Nanobody substitutions against a high-potential iron-sulfur protein

The target was the high-potential iron-sulfur protein from Thiohalocapsa, possibly a single domain of it: MNPIDRRKFLFQVAAGASALAMARFVGAEEAKPDLDPNDAYAKAMGFVTDTANADAEKFPKHSMDQSCAKCQLFQAPEGAEKGPCSFFGGRQVPATGWCRNFKPKNAA

The starting nanobody, numbered sequentially like the target, was: EVQLVESGGGLVQAGGSLRLSCAASGSISNALNVGWYRQAPGKQRVVVASILDDGEIFYSNSVKGRFTISRDNAKNTVYLQMNSLKPEDTAVYYCWLVTRSGNEYWGQGTQVTVSS

In silico complex, binder last:
């Protein structure tokens, strides 16, 4: 065994218990990637990163006061700039975004 | 709280068919979205088909014309009829549901393997 590996092992066990436990992560790596606006499903749902860019001709229920930040499906704390969207399988959407599945919070 | 249990996966030859079922532990009649994702080894989980709350159906281009999604609200079950299967359809298939309150539920997945 290389002695350098033993010294790295000790150092990595302390930092690696944090970093390598996170590298073997189940929970900490459950964050999904950002939703790609060019994703075929996202495009079919009219997803835009800024609600001002929504295609109101194609999606006439759109209005400027709708955005991911105000959507029931946006699973992020108040004030977050982006967060997971339940409709896109937890992929991250910007708070300023919009899609045709907008549901106002407390709409029930 | 909704639990989703998939069934119907397995090994099938190319050109064959499978029907996946997803039994929900609660009512699906008020779901905003029900559908199926799949994840091939080393790839991201991607949508295959979904039914929206207004009845509109999405299919990915890779399955359009070959797969049919449906649901039976009385049985709280979502189906995926998979015809003309190809080796590239090999993946773990996940049932997926979003409630009106924004809660997201996933099944544990069922393996579909299509041999040439």
């Amino acid at each position: 065994m290389n002695p350098i590996d033993r010294r790295k092992f000790l150092f990595q066990v302390a930092a690696g218990a944090s970093a390598l436990a996170m590298a073997r992560f189940v929970g900490a790596e459950e964050a999904k990637p950002d939703l790609d606006p060019n994703d075929a499903y996202a495009k079919a749902m009219g997803f835009v990163t800024d609600t001002a860019n929504a295609d109101a001709e194609k999606f006439p229920k759109h209005s400027m006061d709708q955005s991911c930040a105000k959507c029931q499906l946006f699973q992020a704390p108040e004030g977050a700039e982006k967060g997971p969207c339940s409709f896109f399988g937890g992929r991250q959407v910007p708070a300023t975004g919009w899609c045709r599945n907008f549901k106002p919070k407390n709409a029930a | 709280e909704v639990q989703l249990v998939e069934s119907g996966g397995g090994l099938v030859q190319a050109g064959g068919s499978l029907r996946l079922s997803c039994a929900a532990s609660g009512s699906i009649s008020n779901a905003l979205n029900v559908g199926w994702y799949r994840q091939a080894p080393g790839k991201q989980r991607v949508v295959v088909a979904s039914i929206l709350d207004d009845g509109e159906i999405f299919y990915s281009n890779s399955v359009k014309g070959r797969f049919t999604i449906s649901r039976d609200n009385a049985k709280n079950t979502v189906y995926l009829q998979m015809n003309s299967l190809k080796p590239e359809d090999t993946a773990v298939y996940y049932c997926w549901l979003v409630t009106r309150s924004g809660n997201e539920y996933w099944g544990q997945g069922t393996q579909v393997t299509v041999s040439s």

All structures and binding effects described here were predicted by computation, and none was measured.

The first mutant combined Leu32Lys in CDR1 with Arg100Asn in CDR3, and predicted affinity was essentially unchanged. Leu32 had packed against the target's Leu73 and Lys103, whereas lysine lay against target Asn101. The binder's Arg100 had only grazed target Gln72, and asparagine instead hydrogen-bonded to Lys103, while binder Asp53 lost its salt bridge to that lysine. Gains and losses may have cancelled, and the starting design remained the parent sequence.

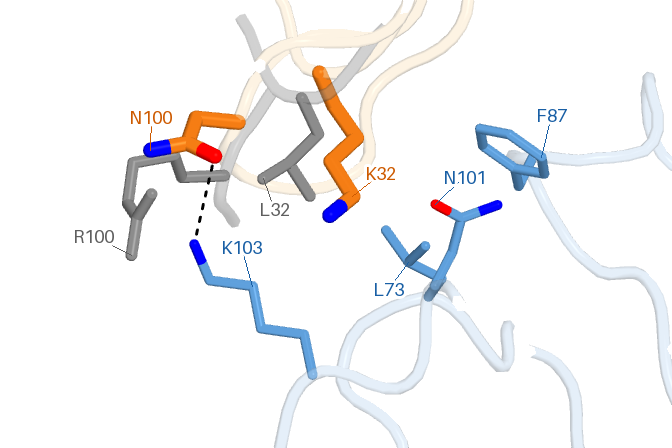
Leu32Lys and Arg100Asn with target Leu73, Phe87, Asn101 and Lys103, showing old side chains in gray, new ones in orange and target residues in blue. Each close-up shows one of several predicted models, with close polar atoms joined by dashes; the discussion ignores those that don't recur across predictions.

Leu32Met alone left predicted affinity about the same. Methionine kept leucine's contacts with target Leu73 and Lys103 and also reached Asn101. The extra reach brought no evident benefit, so leucine stayed.

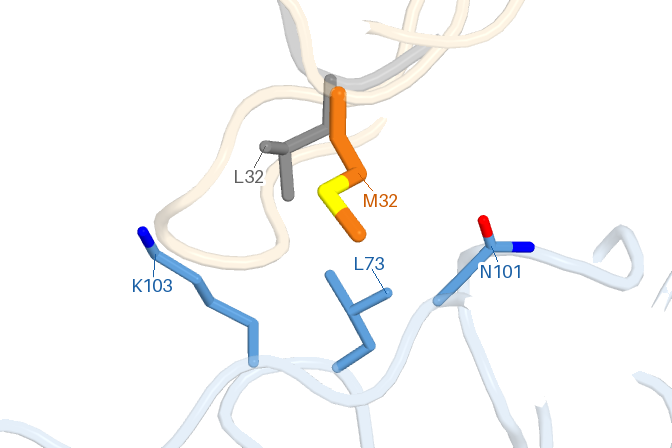
Leu32Met with target Leu73, Asn101 and Lys103.

Pairing Trp96Asp with Gly102Leu, both in CDR3, decreased predicted affinity sharply. In the parent sequence, Trp96 rested on target Phe87 and Gly89, and the Gly102 backbone hydrogen-bonded to target Ser86. The mutant could not be docked reliably. A charge against a nonpolar surface or added bulk in the loop could each have been responsible.

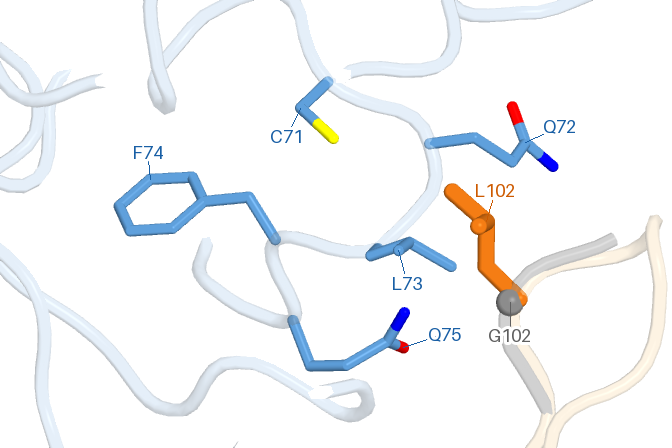
Gly102Leu laid onto the parent's pose, with target Gln72, Leu73, Phe74 and Gln75.

With Asp54Phe in CDR2 and Gly102Ser, predicted affinity decreased. Phenylalanine could not replace the salt bridge from Asp54 to the target's Arg100, and serine may have constrained the backbone that bonded to target Ser86. The binding geometry was uncertain, leaving both explanations untested.

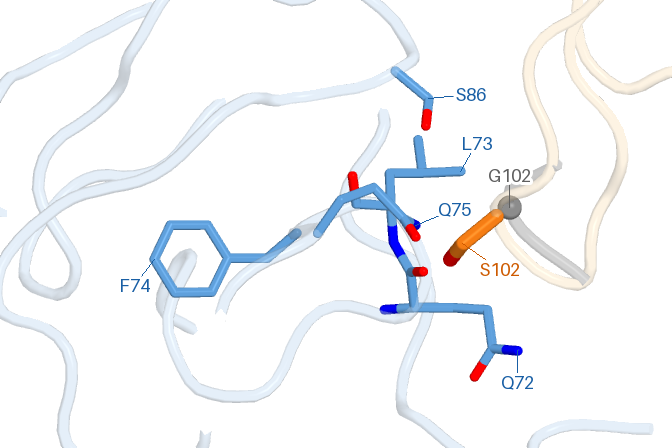
Gly102Ser laid onto the parent's pose, with target Gln72, Leu73, Gln75 and Ser86.

Asp54Lys together with Glu104Val in CDR3 also decreased predicted affinity. No dependable complex emerged. Lysine would bring a positive charge toward the target's Arg100, making repulsion plausible, but valine's effect on the contact between Glu104 and target Gly89 could not be separated out.

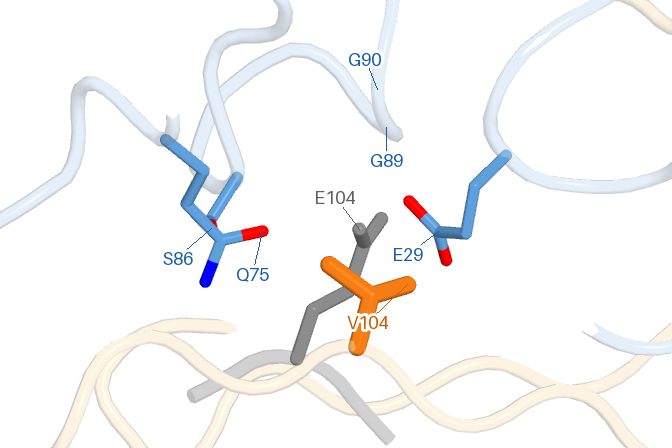
Glu104Val with target Gln75, Ser86, Gly89 and Gly90.

The CDR2 substitution Leu52Tyr produced a large decrease in predicted affinity. Leucine had nestled among the target's Met45, Phe87 and Arg100, and the mutant had no well-defined binding mode. The site probably could not accommodate a long, rigid ring with a polar tip.

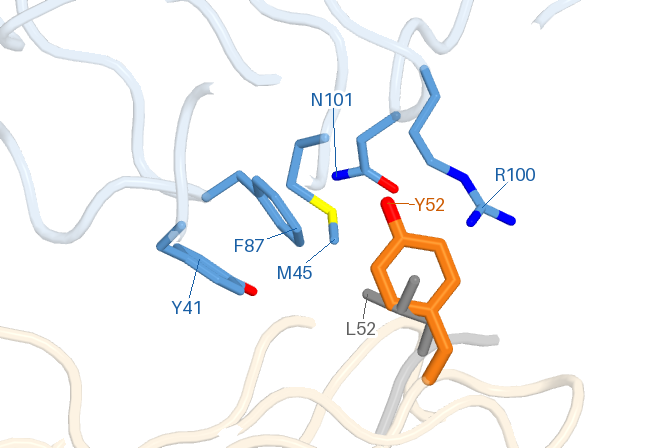
Leu52Tyr with target Tyr41, Met45, Phe87 and Arg100.

Glu56Tyr, also in CDR2, increased predicted affinity. Glutamate had formed a salt bridge with the target's Arg100, while tyrosine packed against Met45 on a target helix. Since binder Asp54 already paired with that arginine, covering the hydrophobic methionine was probably worth more than a second acidic partner. This mutant became the parent sequence.

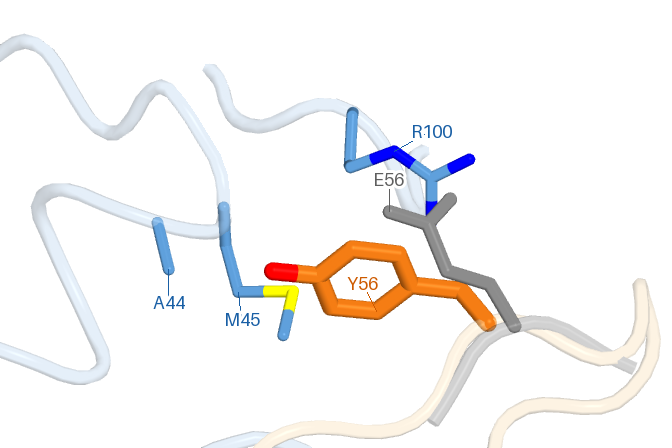
Glu56Tyr with target Ala44, Met45 and Arg100.

For Asn33Arg in CDR1 with Gly102Thr, predicted affinity decreased steeply. Asn33 had hydrogen-bonded to target Tyr41 and lain against Phe87, and Gly102 had bonded to target Ser86 through its backbone. The mutant's placement was unreliable. Arginine may have been too long for the space by the two aromatic rings, though the branched threonine could also have disturbed CDR3.

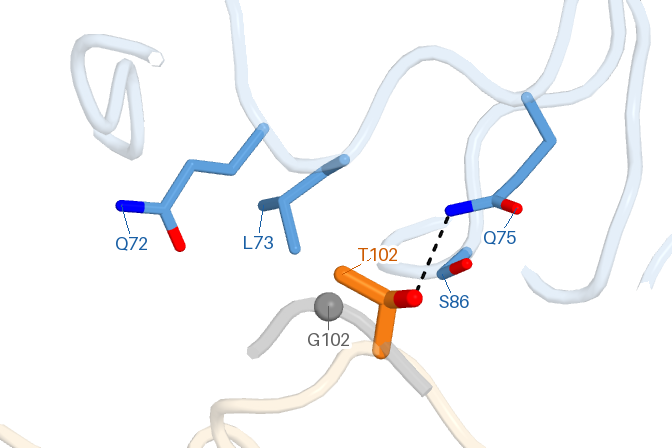
Gly102Thr with target Gln72, Leu73, Gln75 and Ser86.

Ser50Gly in CDR2 and Arg100Ala made little difference to predicted affinity. Glycine gave up serine's hydrogen bond to target Tyr41, while alanine replaced a marginal contact with target Gln72 with a backbone hydrogen bond. Either the changes offset each other or neither side chain mattered much. The parent sequence was retained.

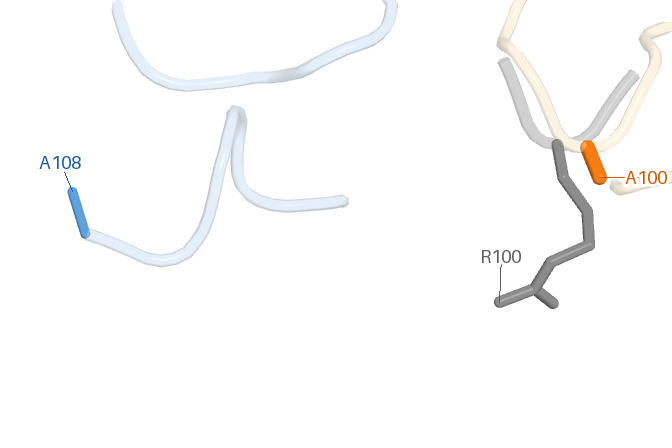
Arg100Ala in the binder, with target Ala108.

Asp54Glu decreased predicted affinity. Both acids formed a salt bridge with the target's Arg100, so the contacts did not explain the difference. The shorter aspartate may have suited the loop better or cost less to immobilize.

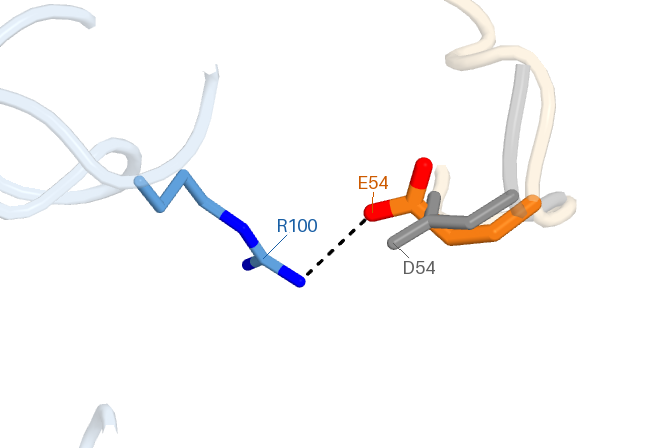
Asp54Glu with target Arg100.

Predicted affinity increased with Glu104Gln. Glutamate had touched target Gly89, whereas glutamine packed against both Gly89 and Ser86, and the binder's framework Trp106 picked up a contact with Gly89. A neutral amide was probably easier than a carboxylate to bury against this uncharged loop. The substitution joined Tyr56 in the parent sequence.

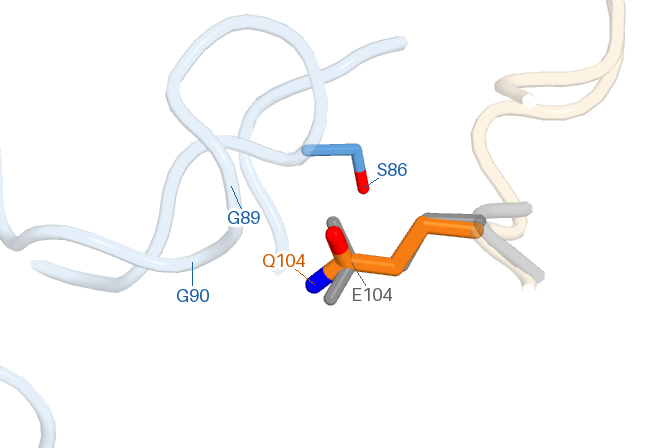
Glu104Gln with target Ser86, Gly89 and Gly90.

Combining Leu32Val with Phe58Tyr in CDR2 increased predicted affinity further. Valine preserved the packing on target Leu73 and Lys103. Tyrosine stayed against Tyr41 and Ala44 on the target helix but lacked phenylalanine's contact with Ala40. These small differences did not account for the gain, and neither substitution could be credited alone. Both were carried forward.

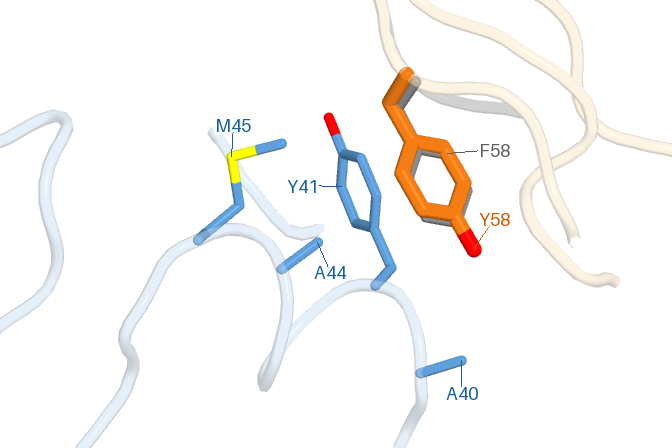
Phe58Tyr with target Ala40, Tyr41, Ala44 and Met45.

Asn33Phe with Asp54Tyr led to a large decrease in predicted affinity. The mutant's orientation on the target was unresolved. It lacked both the amide that had bonded to target Tyr41 and the acid that had paired with target Arg100, and either loss, or the bulk of the new rings, might have been the cause.

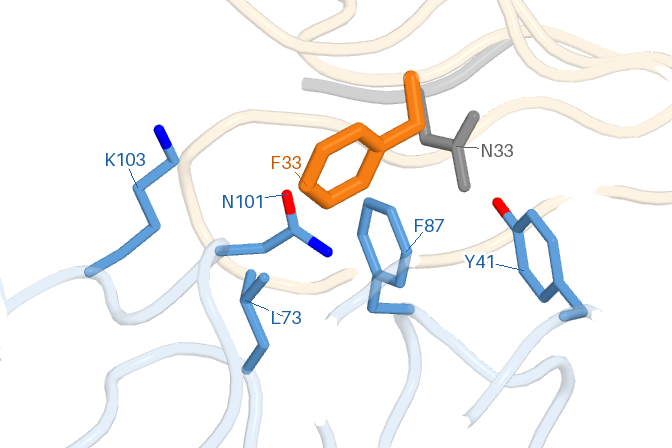
Asn33Phe laid onto the parent's pose, with target Tyr41, Leu73 and Phe87.

Asp53Tyr in CDR2 decreased predicted affinity greatly. A salt bridge with target Lys103 gave way to simple packing, and binder Val32 lost its own contact with that lysine. The first mutant had lost the same bridge without a net penalty, although it had gained a hydrogen bond to Lys103. Here the lysine was probably left without a good polar partner, and the ring may have crowded it.

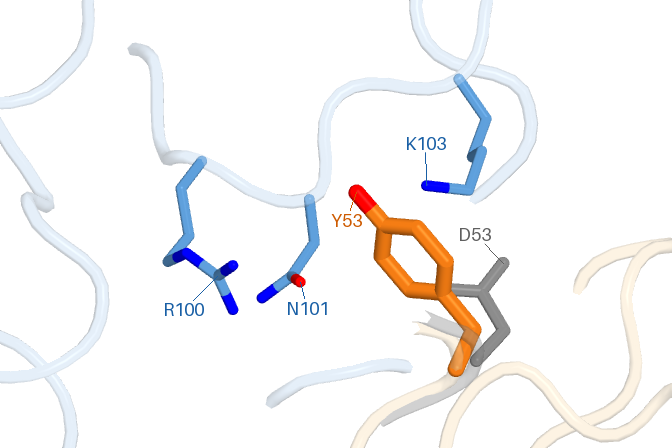
Asp53Tyr with target Arg100, Asn101 and Lys103.

Tyr58Trp held predicted affinity roughly level. Tryptophan stayed against target Tyr41 and exchanged a contact with Ala44 for one with Ala40. This helical surface appeared to accept different aromatic rings without rewarding greater size, and tyrosine was kept.

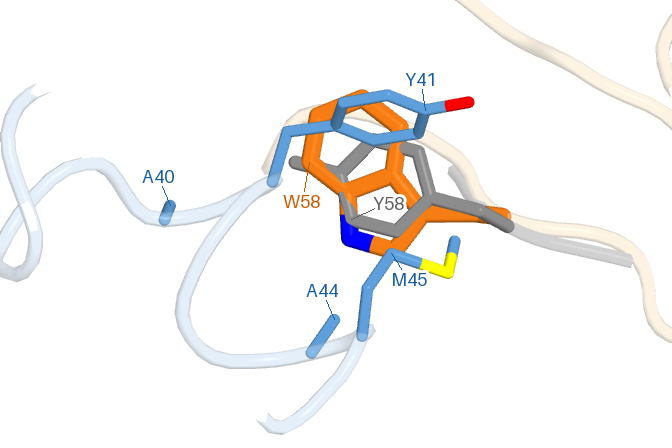
Tyr58Trp with target Ala40, Tyr41 and Ala44.

Leu52Tyr, repeated on the current parent sequence, again decreased predicted affinity by a wide margin. Tyrosine kept leucine's contacts with target Met45 and Phe87, reached Asn101, and both packed on and hydrogen-bonded to Tyr41. However, binder Asn33 and Ser50 lost their hydrogen bonds to Tyr41, and binder Val32 moved from target Leu73 to Phe87. The ring seemed to make its contacts at its neighbors' expense.

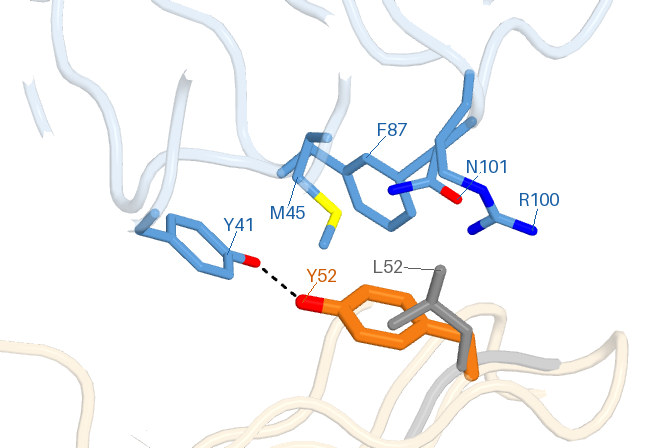
Leu52Tyr with target Tyr41, Met45, Phe87 and Asn101.

The mutant carrying Leu52Ile and Trp96Phe showed an increase in predicted affinity. Isoleucine packed on target Met45 and Phe87 as leucine had. Phe96 only brushed Phe87, where tryptophan had covered both Phe87 and Gly89. Elsewhere in the binder, Val98 gained contact with target Phe87, while Gln104 lost Ser86 and Trp106 lost Gly89. The pair may have allowed a better fit around Phe87, though their separate effects were unknown. Both entered the parent sequence.

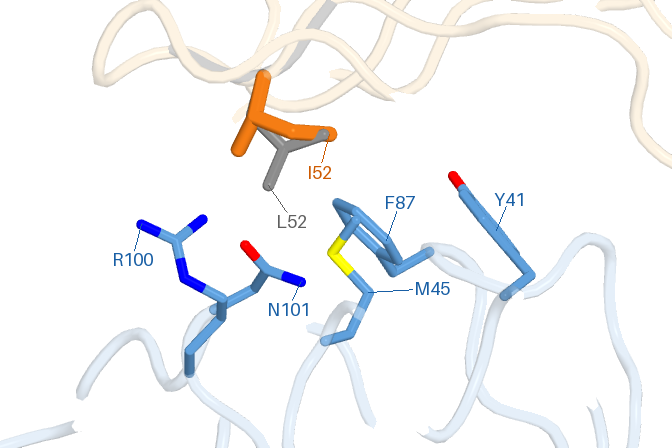
Leu52Ile, with the earlier binder laid onto the new pose, beside target Tyr41, Met45 and Phe87.

Val32Phe with Asp54Gln decreased predicted affinity sharply. Phenylalanine added target Phe87 and Asn101 to valine's contacts, but glutamine found no stable partner in place of the salt bridge to target Arg100. The binder shifted, its Asn33 losing hydrogen bonds to target Tyr41 and the Phe87 backbone, and its framework Tyr37 losing one to target Arg91. Either the added bulk or the missing charge could have moved it.

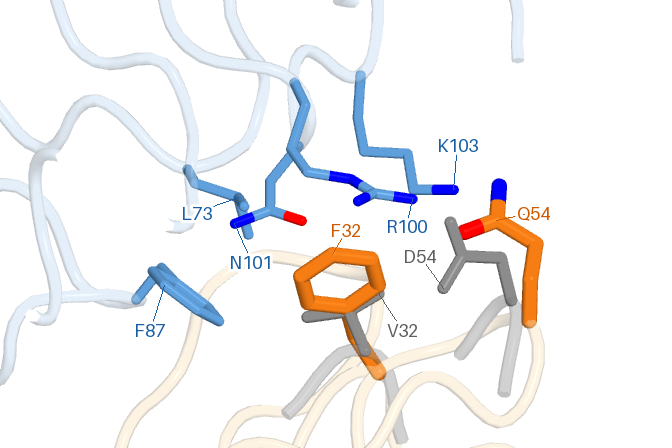
Val32Phe and Asp54Gln with target Leu73, Phe87, Arg100 and Lys103.

Asn33Tyr with Tyr58Gly gave a large decrease in predicted affinity. No trustworthy complex was obtained. Tyrosine was unlikely to reproduce asparagine's hydrogen bonds to target Tyr41 and the Phe87 backbone, and glycine removed the ring that had covered target Ala40, Tyr41 and Ala44. Both changes probably undermined the fit around Tyr41.

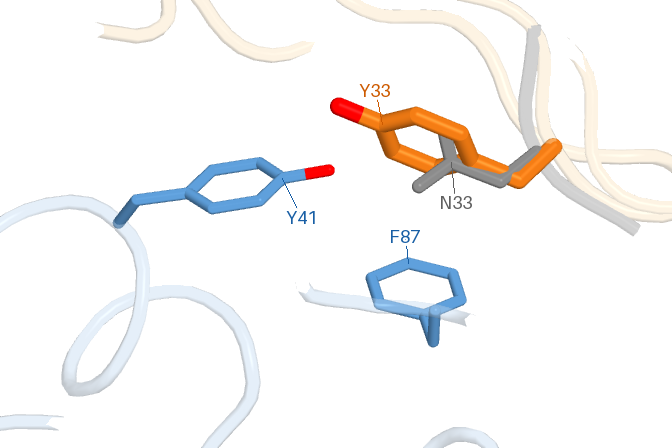
Asn33Tyr laid onto the parent's pose, with target Tyr41 and Phe87.

The best design carried Leu32Val, Leu52Ile, Glu56Tyr, Phe58Tyr, Trp96Phe and Glu104Gln. It had a confidently modelled interface and showed a large increase in predicted affinity over the starting nanobody.

Its sequence was: EVQLVESGGGLVQAGGSLRLSCAASGSISNAVNVGWYRQAPGKQRVVVASIIDDGYIYYSNSVKGRFTISRDNAKNTVYLQMNSLKPEDTAVYYCFLVTRSGNQYWGQGTQVTVSS

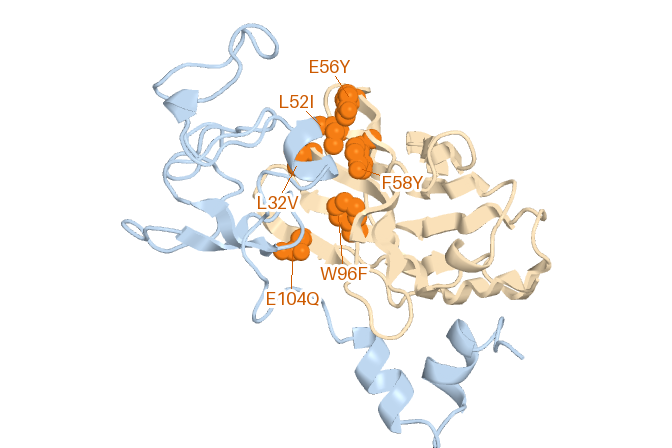
The final complex, with the target in pale blue, the binder in pale orange and side chains that differ from the start as orange spheres.

Overall, the predictions favored close packing around the target's Tyr41, Met45 and Phe87. This meant a branched aliphatic residue at binder position 52, tyrosine at 56 against Met45, and an aromatic ring at 58 along the helix. Binder Asn33 and Ser50 hydrogen-bonded to Tyr41, although Ser50 appeared more expendable. The target's Lys103 and Arg100 were best met by aspartates at binder positions 53 and 54, with even glutamate disfavored at 54.

Along the target loop from Ser86 to Gly89, the predictions favored neutral glutamine at binder position 104, with Val98 packing and Gly102 hydrogen-bonding through its backbone. Binder positions 32 and 100 tolerated several side chains, while Val32, Ile52, Tyr58 and Phe96 were supported only as members of pairs. The clearest substitutions to avoid were tyrosine at 52 or 53. Every mutant that enlarged Asn33 or replaced Gly102 also had decreased predicted affinity, but each carried a second substitution, so the case for keeping those two residues was less direct.